The target was the bacterial HTH-type transcriptional activator HxlR.

Target sequence: MPTKMPKITPKITKEKREKFENLQCSMEATLAVIGGKYKINILYALCIRTMRYNEIAKFIPKATPKMLSTQLKELESDELITRTLYPVVPPKTEYSLTTLGKSLCPIIEALSHWGDAYFSYLGIENRCEREKNAGDK

Starting nanobody (VHH), numbered sequentially along the chain: QVQLVESGGGLVQAGGTLKLSCAASGSISISIKMAWYRQAPGKQRELVASIFASGTTYYADSVKGRFTISKDNAENTLYLRMNSLKPEDTAVYYCKAVFLDSGDRVAYWGQGTQVTVSS

Predicted complex (target, then binder):
Amino acid sequence: MPTKMPKITPKITKEKREKFENLQCSMEATLAVIGGKYKINILYALCIRTMRYNEIAKFIPKATPKMLSTQLKELESDELITRTLYPVVPPKTEYSLTTLGKSLCPIIEALSHWGDAYFSYLGIENRCEREKNAGDK
Amino acid sequence: QVQLVESGGGLVQAGGTLKLSCAASGSISISIKMAWYRQAPGKQRELVASIFASGTTYYADSVKGRFTISKDNAENTLYLRMNSLKPEDTAVYYCKAVFLDSGDRVAYWGQGTQVTVSS
Repeated sequence: MPTKMPKITPKITKEKREKFENLQCSMEATLAVIGGKYKINILYALCIRTMRYNEIAKFIPKATPKMLSTQLKELESDELITRTLYPVVPPKTEYSLTTLGKSLCPIIEALSHWGDAYFSYLGIENRCEREKNAGDK
Repeated sequence: QVQLVESGGGLVQAGGTLKLSCAASGSISISIKMAWYRQAPGKQRELVASIFASGTTYYADSVKGRFTISKDNAENTLYLRMNSLKPEDTAVYYCKAVFLDSGDRVAYWGQGTQVTVSS
């Protein structure tokens, strides 16, 4: 892991402790944390930089606002992201990775790399990376 | 809009070393990923090495241990250091970068630089 796990005591509820104690193996723990419908995509976007809500939404155009908001709250509850409100006019809210969230970036980037290779293996165009024509500005 | 310009190619003897550079007109610190591809005559373009936003790197099996991809965000430049070059490495090498542009993920390509490895 390029980033170490935080040494601080996690904030864990009784319900979360019981959930993880009932898992069979470490892969299940990983999926419980990142396995939401859009959670991997949200984290991938934030590996690039801190983003506002609308910037994250553009990364995931198929997510409804309610689903995206729910996924963001769950990631915040799992201490993977931080939401920062700046008291300016109009109000500015940004999302960024915590140290724990950043530790997932190499893993998520490995998944993206494998997916790129899989598209190539299948002979299928990767439509989320639109190519510019020569000379486009 | 981002322009990518490769340099550092040339003719080199087998066993030699070259360092390719790819200068970007936009900030590479916000790129999703950057990569080097190569295309030999009559062959399809193939991935050589990639580097992601967090610094994670990947290499094709044919170059692993010999090539090193890196980037310098302050200089807006992607590098490929190629050691122990073989005639099979002869190809045009292309720089690719993926950015957010007007809300889309957009891939930009450089024009390519020729690398020729003689036996």

All structures and changes in binding described here came from computational prediction, and none was measured.

The first trial combined S54→R and Y58→K in the nanobody's CDR2, and was predicted to impair binding severely. S54 had been hydrogen-bonded to the target's E109, while Y58 had rested against the target's A110 and H113 and bonded to the A110 backbone. The variant could not be placed reliably on the target. Long, charged side chains may have fitted poorly against this helix, but the two effects could not be separated, and the starting sequence remained the working design.

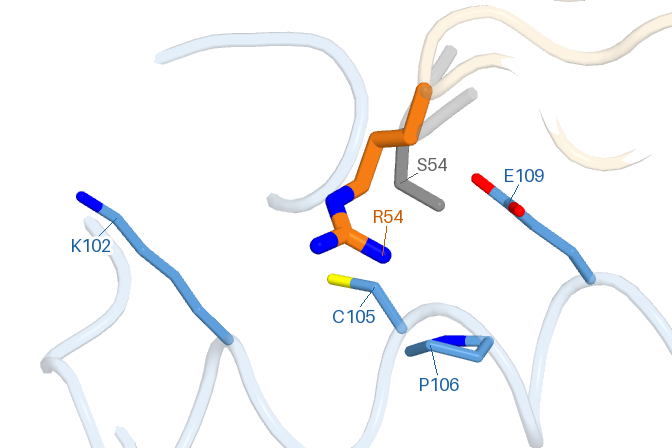
S54→R beside the target's K102, C105, P106 and E109, with the old side chain in gray, the new one in orange and target residues in blue. Throughout, dashed lines are the polar contacts of just the one model drawn; some don't hold up in repeat predictions, and the text doesn't count them.

In the second trial, V98→H in CDR3, computed binding went down. Valine had packed against the target's E129, and histidine kept that contact while adding a hydrogen bond to it. The contacts alone did not explain the decline, although a larger, polar side chain may have been awkward near a glutamate already paired with the nanobody's K33 and K96. Valine was retained.

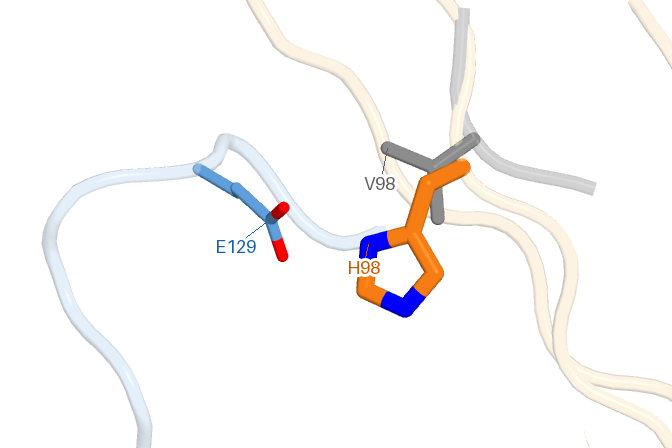
V98→H and the target's E129.

The third trial tested Y58→D alone, which was predicted to diminish binding sharply. The tyrosine's contacts with the target's A110 and H113 gave way to a complex too uncertain to interpret. Aspartate offered little surface to replace the ring and would have brought negative charge toward the target's E109, either of which might have contributed. The substitution was discarded.

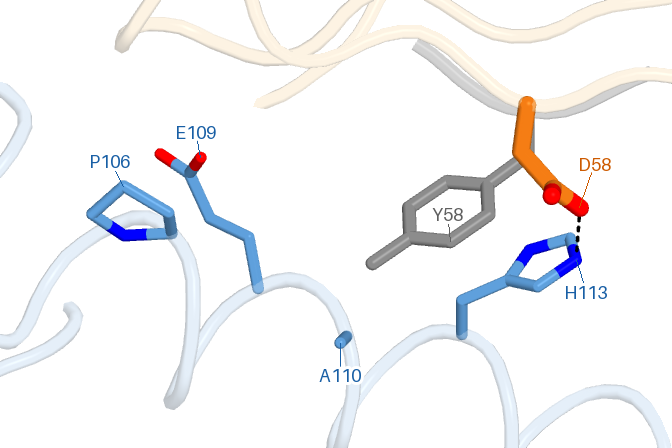
Y58→D with the target's P106, E109, A110 and H113.

With S102→D in CDR3, the fourth trial, computed binding went up. Serine had made no consistent contact, whereas aspartate formed a salt bridge with the target's K58, which probably outweighed its proximity to the target's negatively charged E55. In the framework, the nanobody's Q44 gained a hydrogen bond to the target's G123 backbone, and its L47 settled against the target's H113 and D116. A few contacts disappeared, including a salt bridge from the nanobody's D101 to the target's K132. This variant became the working design.

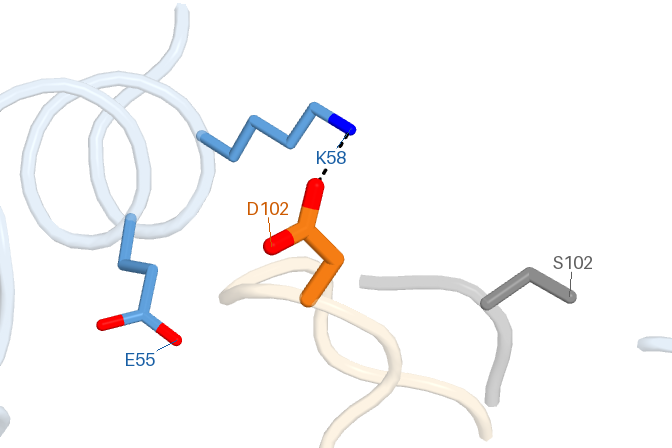
S102→D near the target's E55 and K58, with the earlier nanobody superimposed on the new pose.

L100→T, also in CDR3, was predicted to impair binding in the fifth trial. Leucine had lain against the target's I48 and F59. Threonine still touched F59 and formed a hydrogen bond with the target's R49, but no longer reached I48. The polar contact apparently did not repay the loss of hydrophobic packing, and leucine was kept.

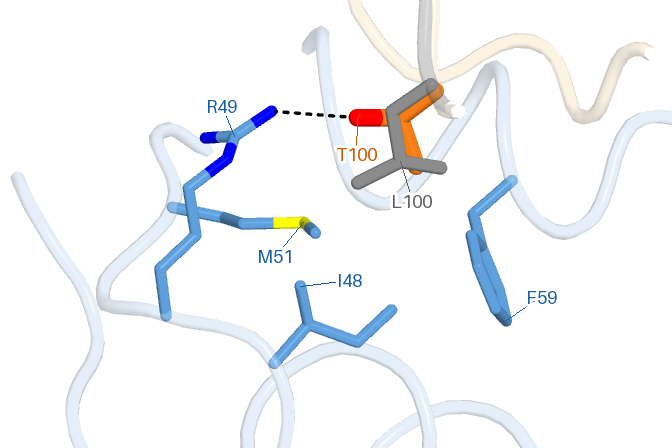
L100→T among the target's I48, R49, M51 and F59.

The sixth trial, Y108→T at the end of CDR3, left computed binding essentially unchanged. Tyrosine had packed against the target's K132, while threonine found no lasting partner. Hydrogen bonds from the nanobody's A107 and W109 to the target's K132 and E131, respectively, were also lost. The ring therefore seemed to contribute little, but the substitution offered no gain and was not adopted.

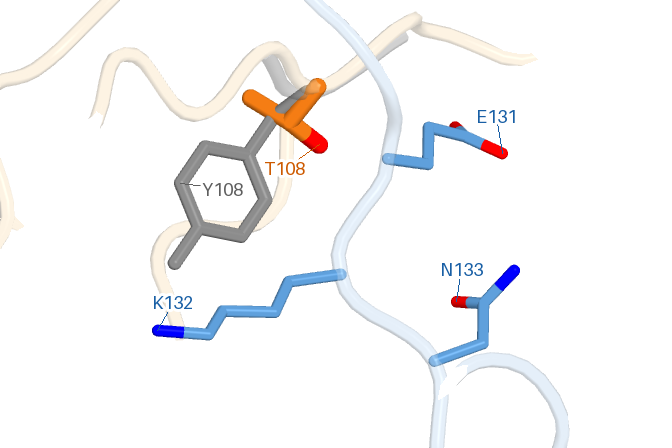
Y108→T alongside the target's E131, K132 and N133.

Computed binding went down steeply in the seventh trial, R105→T in CDR3. Arginine had spanned two parts of the target, packing against F59, C128 and E129 and hydrogen-bonding to the F59 backbone. Threonine preserved only the E129 contact and a main-chain hydrogen bond with the target's R130. The nanobody's L47 and S50 also lost their contacts with the target's H113. Arginine's length and hydrogen-bonding tip probably helped hold the arrangement together, and it stayed in the working design.

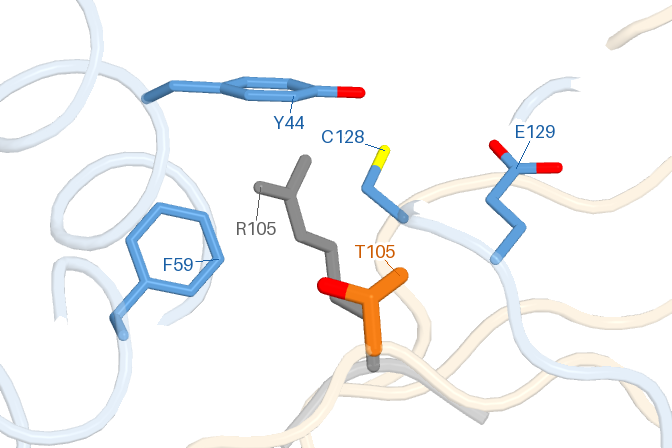
R105→T with the target's Y44, F59, C128 and E129.

For F52→P in CDR2, the eighth trial, predicted binding held about level. Phenylalanine had touched the target's Y44, E109, S112 and H113, whereas proline only grazed E109. The contacts did not explain why so much packing could be given up so cheaply, though proline's rigidity might have compensated. The working design kept phenylalanine.

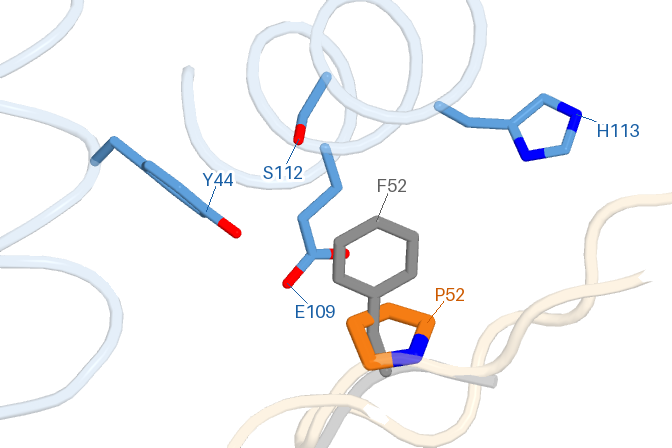
F52→P facing the target's Y44, E109, S112 and H113.

The ninth trial introduced A107→E in CDR3 and was predicted to diminish binding greatly. Alanine had packed against the target's E129 and paired, backbone to backbone, with its R130 and K132. Glutamate touched more of this strand but lost the K132 bond and placed negative charge close to the target's E125 and E129. Hydrogen bonds from the nanobody's R105 to the target's R130, and from its W109 to the target's E131, also disappeared. Repulsion and added bulk probably disturbed the strand pairing, and the substitution was rejected.

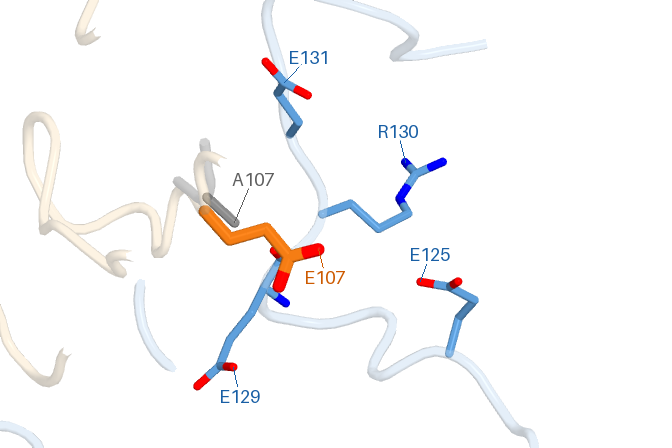
A107→E near the target's E125, E129, R130 and E131.

Y108→L made no appreciable difference to computed binding in the tenth trial. Leucine packed against the target's K132 as tyrosine had. Elsewhere, the nanobody's D101 regained its salt bridge with K132, while its L100 lost contact with the target's I48. Together with the threonine result, this suggested a tolerant position, and tyrosine was left in place.

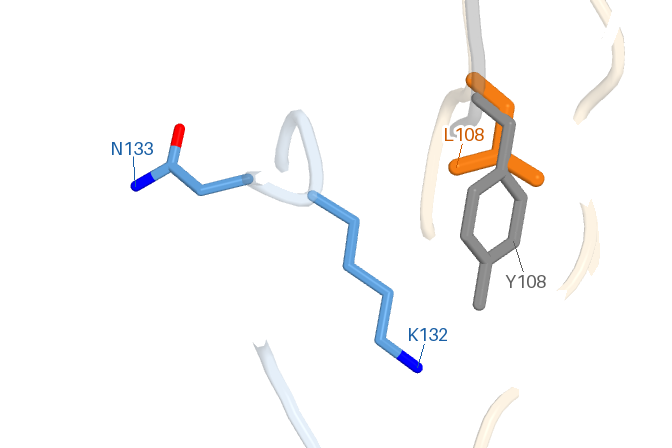
Y108→L beside the target's K132 and N133.

The eleventh trial repeated Y58→D, now in the presence of D102, and computed binding again went down heavily. Tyrosine had covered the target's E109, A110 and H113, but aspartate touched only H113, to which it formed a hydrogen bond. The nanobody shifted on the target, losing the framework contacts made by its Q44 and L47. One polar bond seemed a poor replacement for a broad ring lying along the helix, and the working design was unchanged.

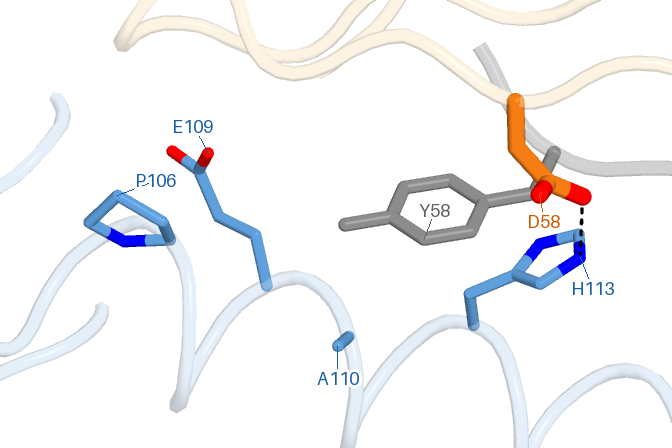
Y58→D against the target's P106, E109, A110 and H113.

In the twelfth trial, G103→A in CDR3 was predicted to boost binding. Glycine had made a main-chain hydrogen bond with the target's F59, and alanine exchanged this for packing against the target's E55. The methyl group may have filled a small gap or restricted a flexible loop, although the contacts did not settle the cause. A103 joined D102 in the working design.

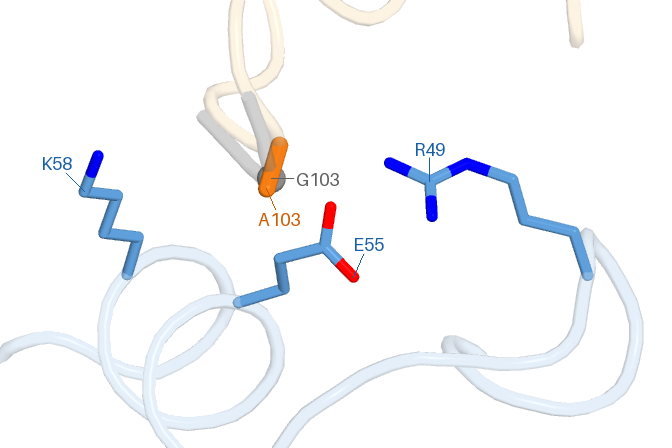
G103→A with the target's R49, E55 and K58.

The thirteenth trial paired F52→N in CDR2 with V98→K in CDR3, and computed binding went down by a wide margin. Phenylalanine had packed against the target's E109 and S112, and valine against its E129. No dependable placement emerged for the variant, even though lysine could in principle have paired with E129. The result was consistent with the earlier cost of histidine at position 98, but could not be assigned to either substitution. Neither was kept.

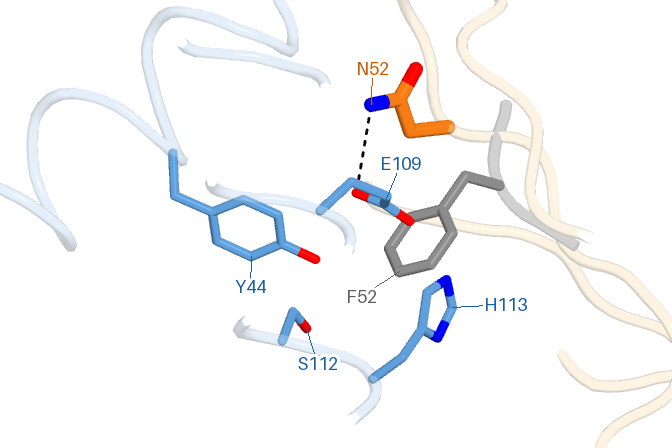
F52→N with the target's Y44, E109, S112 and H113.

Together, F52→I and Y108→M were predicted to impair binding severely in the fourteenth trial. Isoleucine touched the target's C47 instead of E109 and S112, while methionine preserved the packing on the target's K132. The nanobody's Q44, S54 and Y58 lost hydrogen bonds to the target's G123, E109 and P106, respectively. These changes suggested a displaced CDR2, but both positions had tolerated other substitutions and neither of these was tested alone. The pair was set aside.

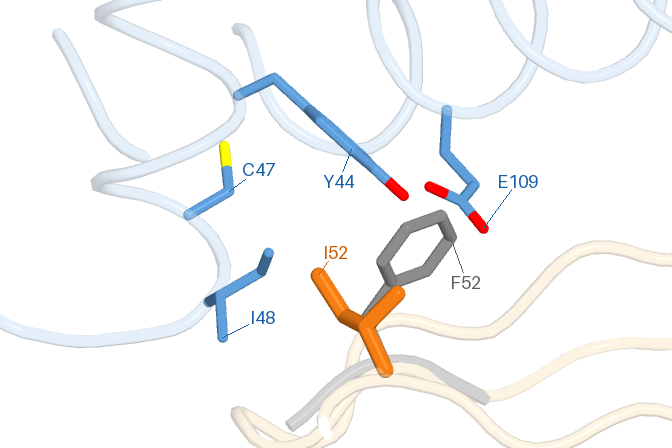
F52→I near the target's Y44, C47, I48 and E109, with the earlier nanobody superimposed on the new pose.

The fifteenth trial combined Y58→F in CDR2 with D104→R in CDR3 and was predicted to improve binding. Phenylalanine gave up tyrosine's hydrogen bonds to the target's P106 and A110 backbones but kept the packing on E109, A110 and H113, suggesting that the ring mattered more than its hydroxyl. At position 104, a salt bridge with the target's R130 was replaced by packing against the target's K58, despite the like charges. The nanobody's D102 and A103 also gained packing on that lysine, and its T56 bonded to the target's E109. Neither substitution could be credited separately, and both were carried forward.

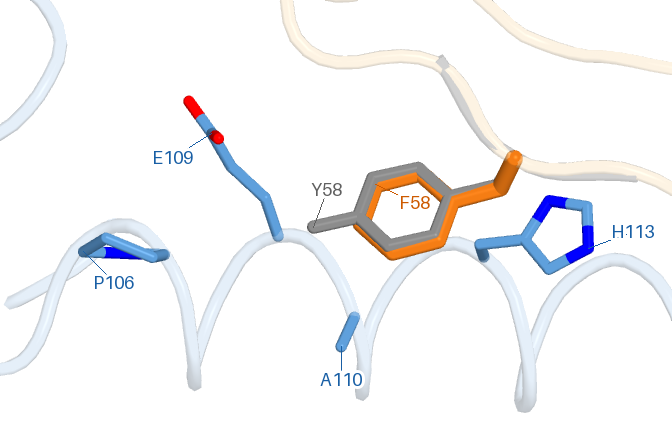
Y58→F over the target's P106, E109, A110 and H113.

The best design overall thus contained Y58→F, S102→D, G103→A and D104→R. Its interface was modelled with confidence, and its computed binding was far above that of the starting nanobody.

Final sequence: QVQLVESGGGLVQAGGTLKLSCAASGSISISIKMAWYRQAPGKQRELVASIFASGTTFYADSVKGRFTISKDNAENTLYLRMNSLKPEDTAVYYCKAVFLDDARRVAYWGQGTQVTVSS

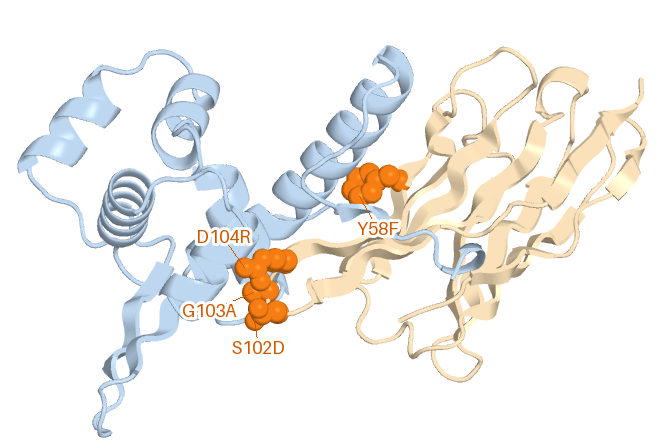
The final complex, with the target in pale blue, the nanobody in pale orange and the substituted side chains as orange spheres.

Taken together, the predictions favored a nanobody with an aromatic ring at position 58, lying on the target's E109, A110 and H113, and a long arginine at 105, reaching between the target's F59 and its C128–R130 segment. They also favored leucine at 100 against the target's I48 and F59, aspartate at 102 opposite the target's K58, and alanine at 103 beside the target's E55. Small nonpolar residues suited positions 98 and 107 near the target's E129, with the latter pairing through its backbone to the target's strand. Position 108 accepted varied side chains, while the evidence at 52 was mixed and arginine at 104 was supported only alongside F58. The changes to avoid, according to the predictions, were replacing the ring at 58 with a charged group, shortening 105, adding negative charge at 107, and exchanging the nonpolar residues at 98 or 100 for polar ones, even where a new hydrogen bond resulted.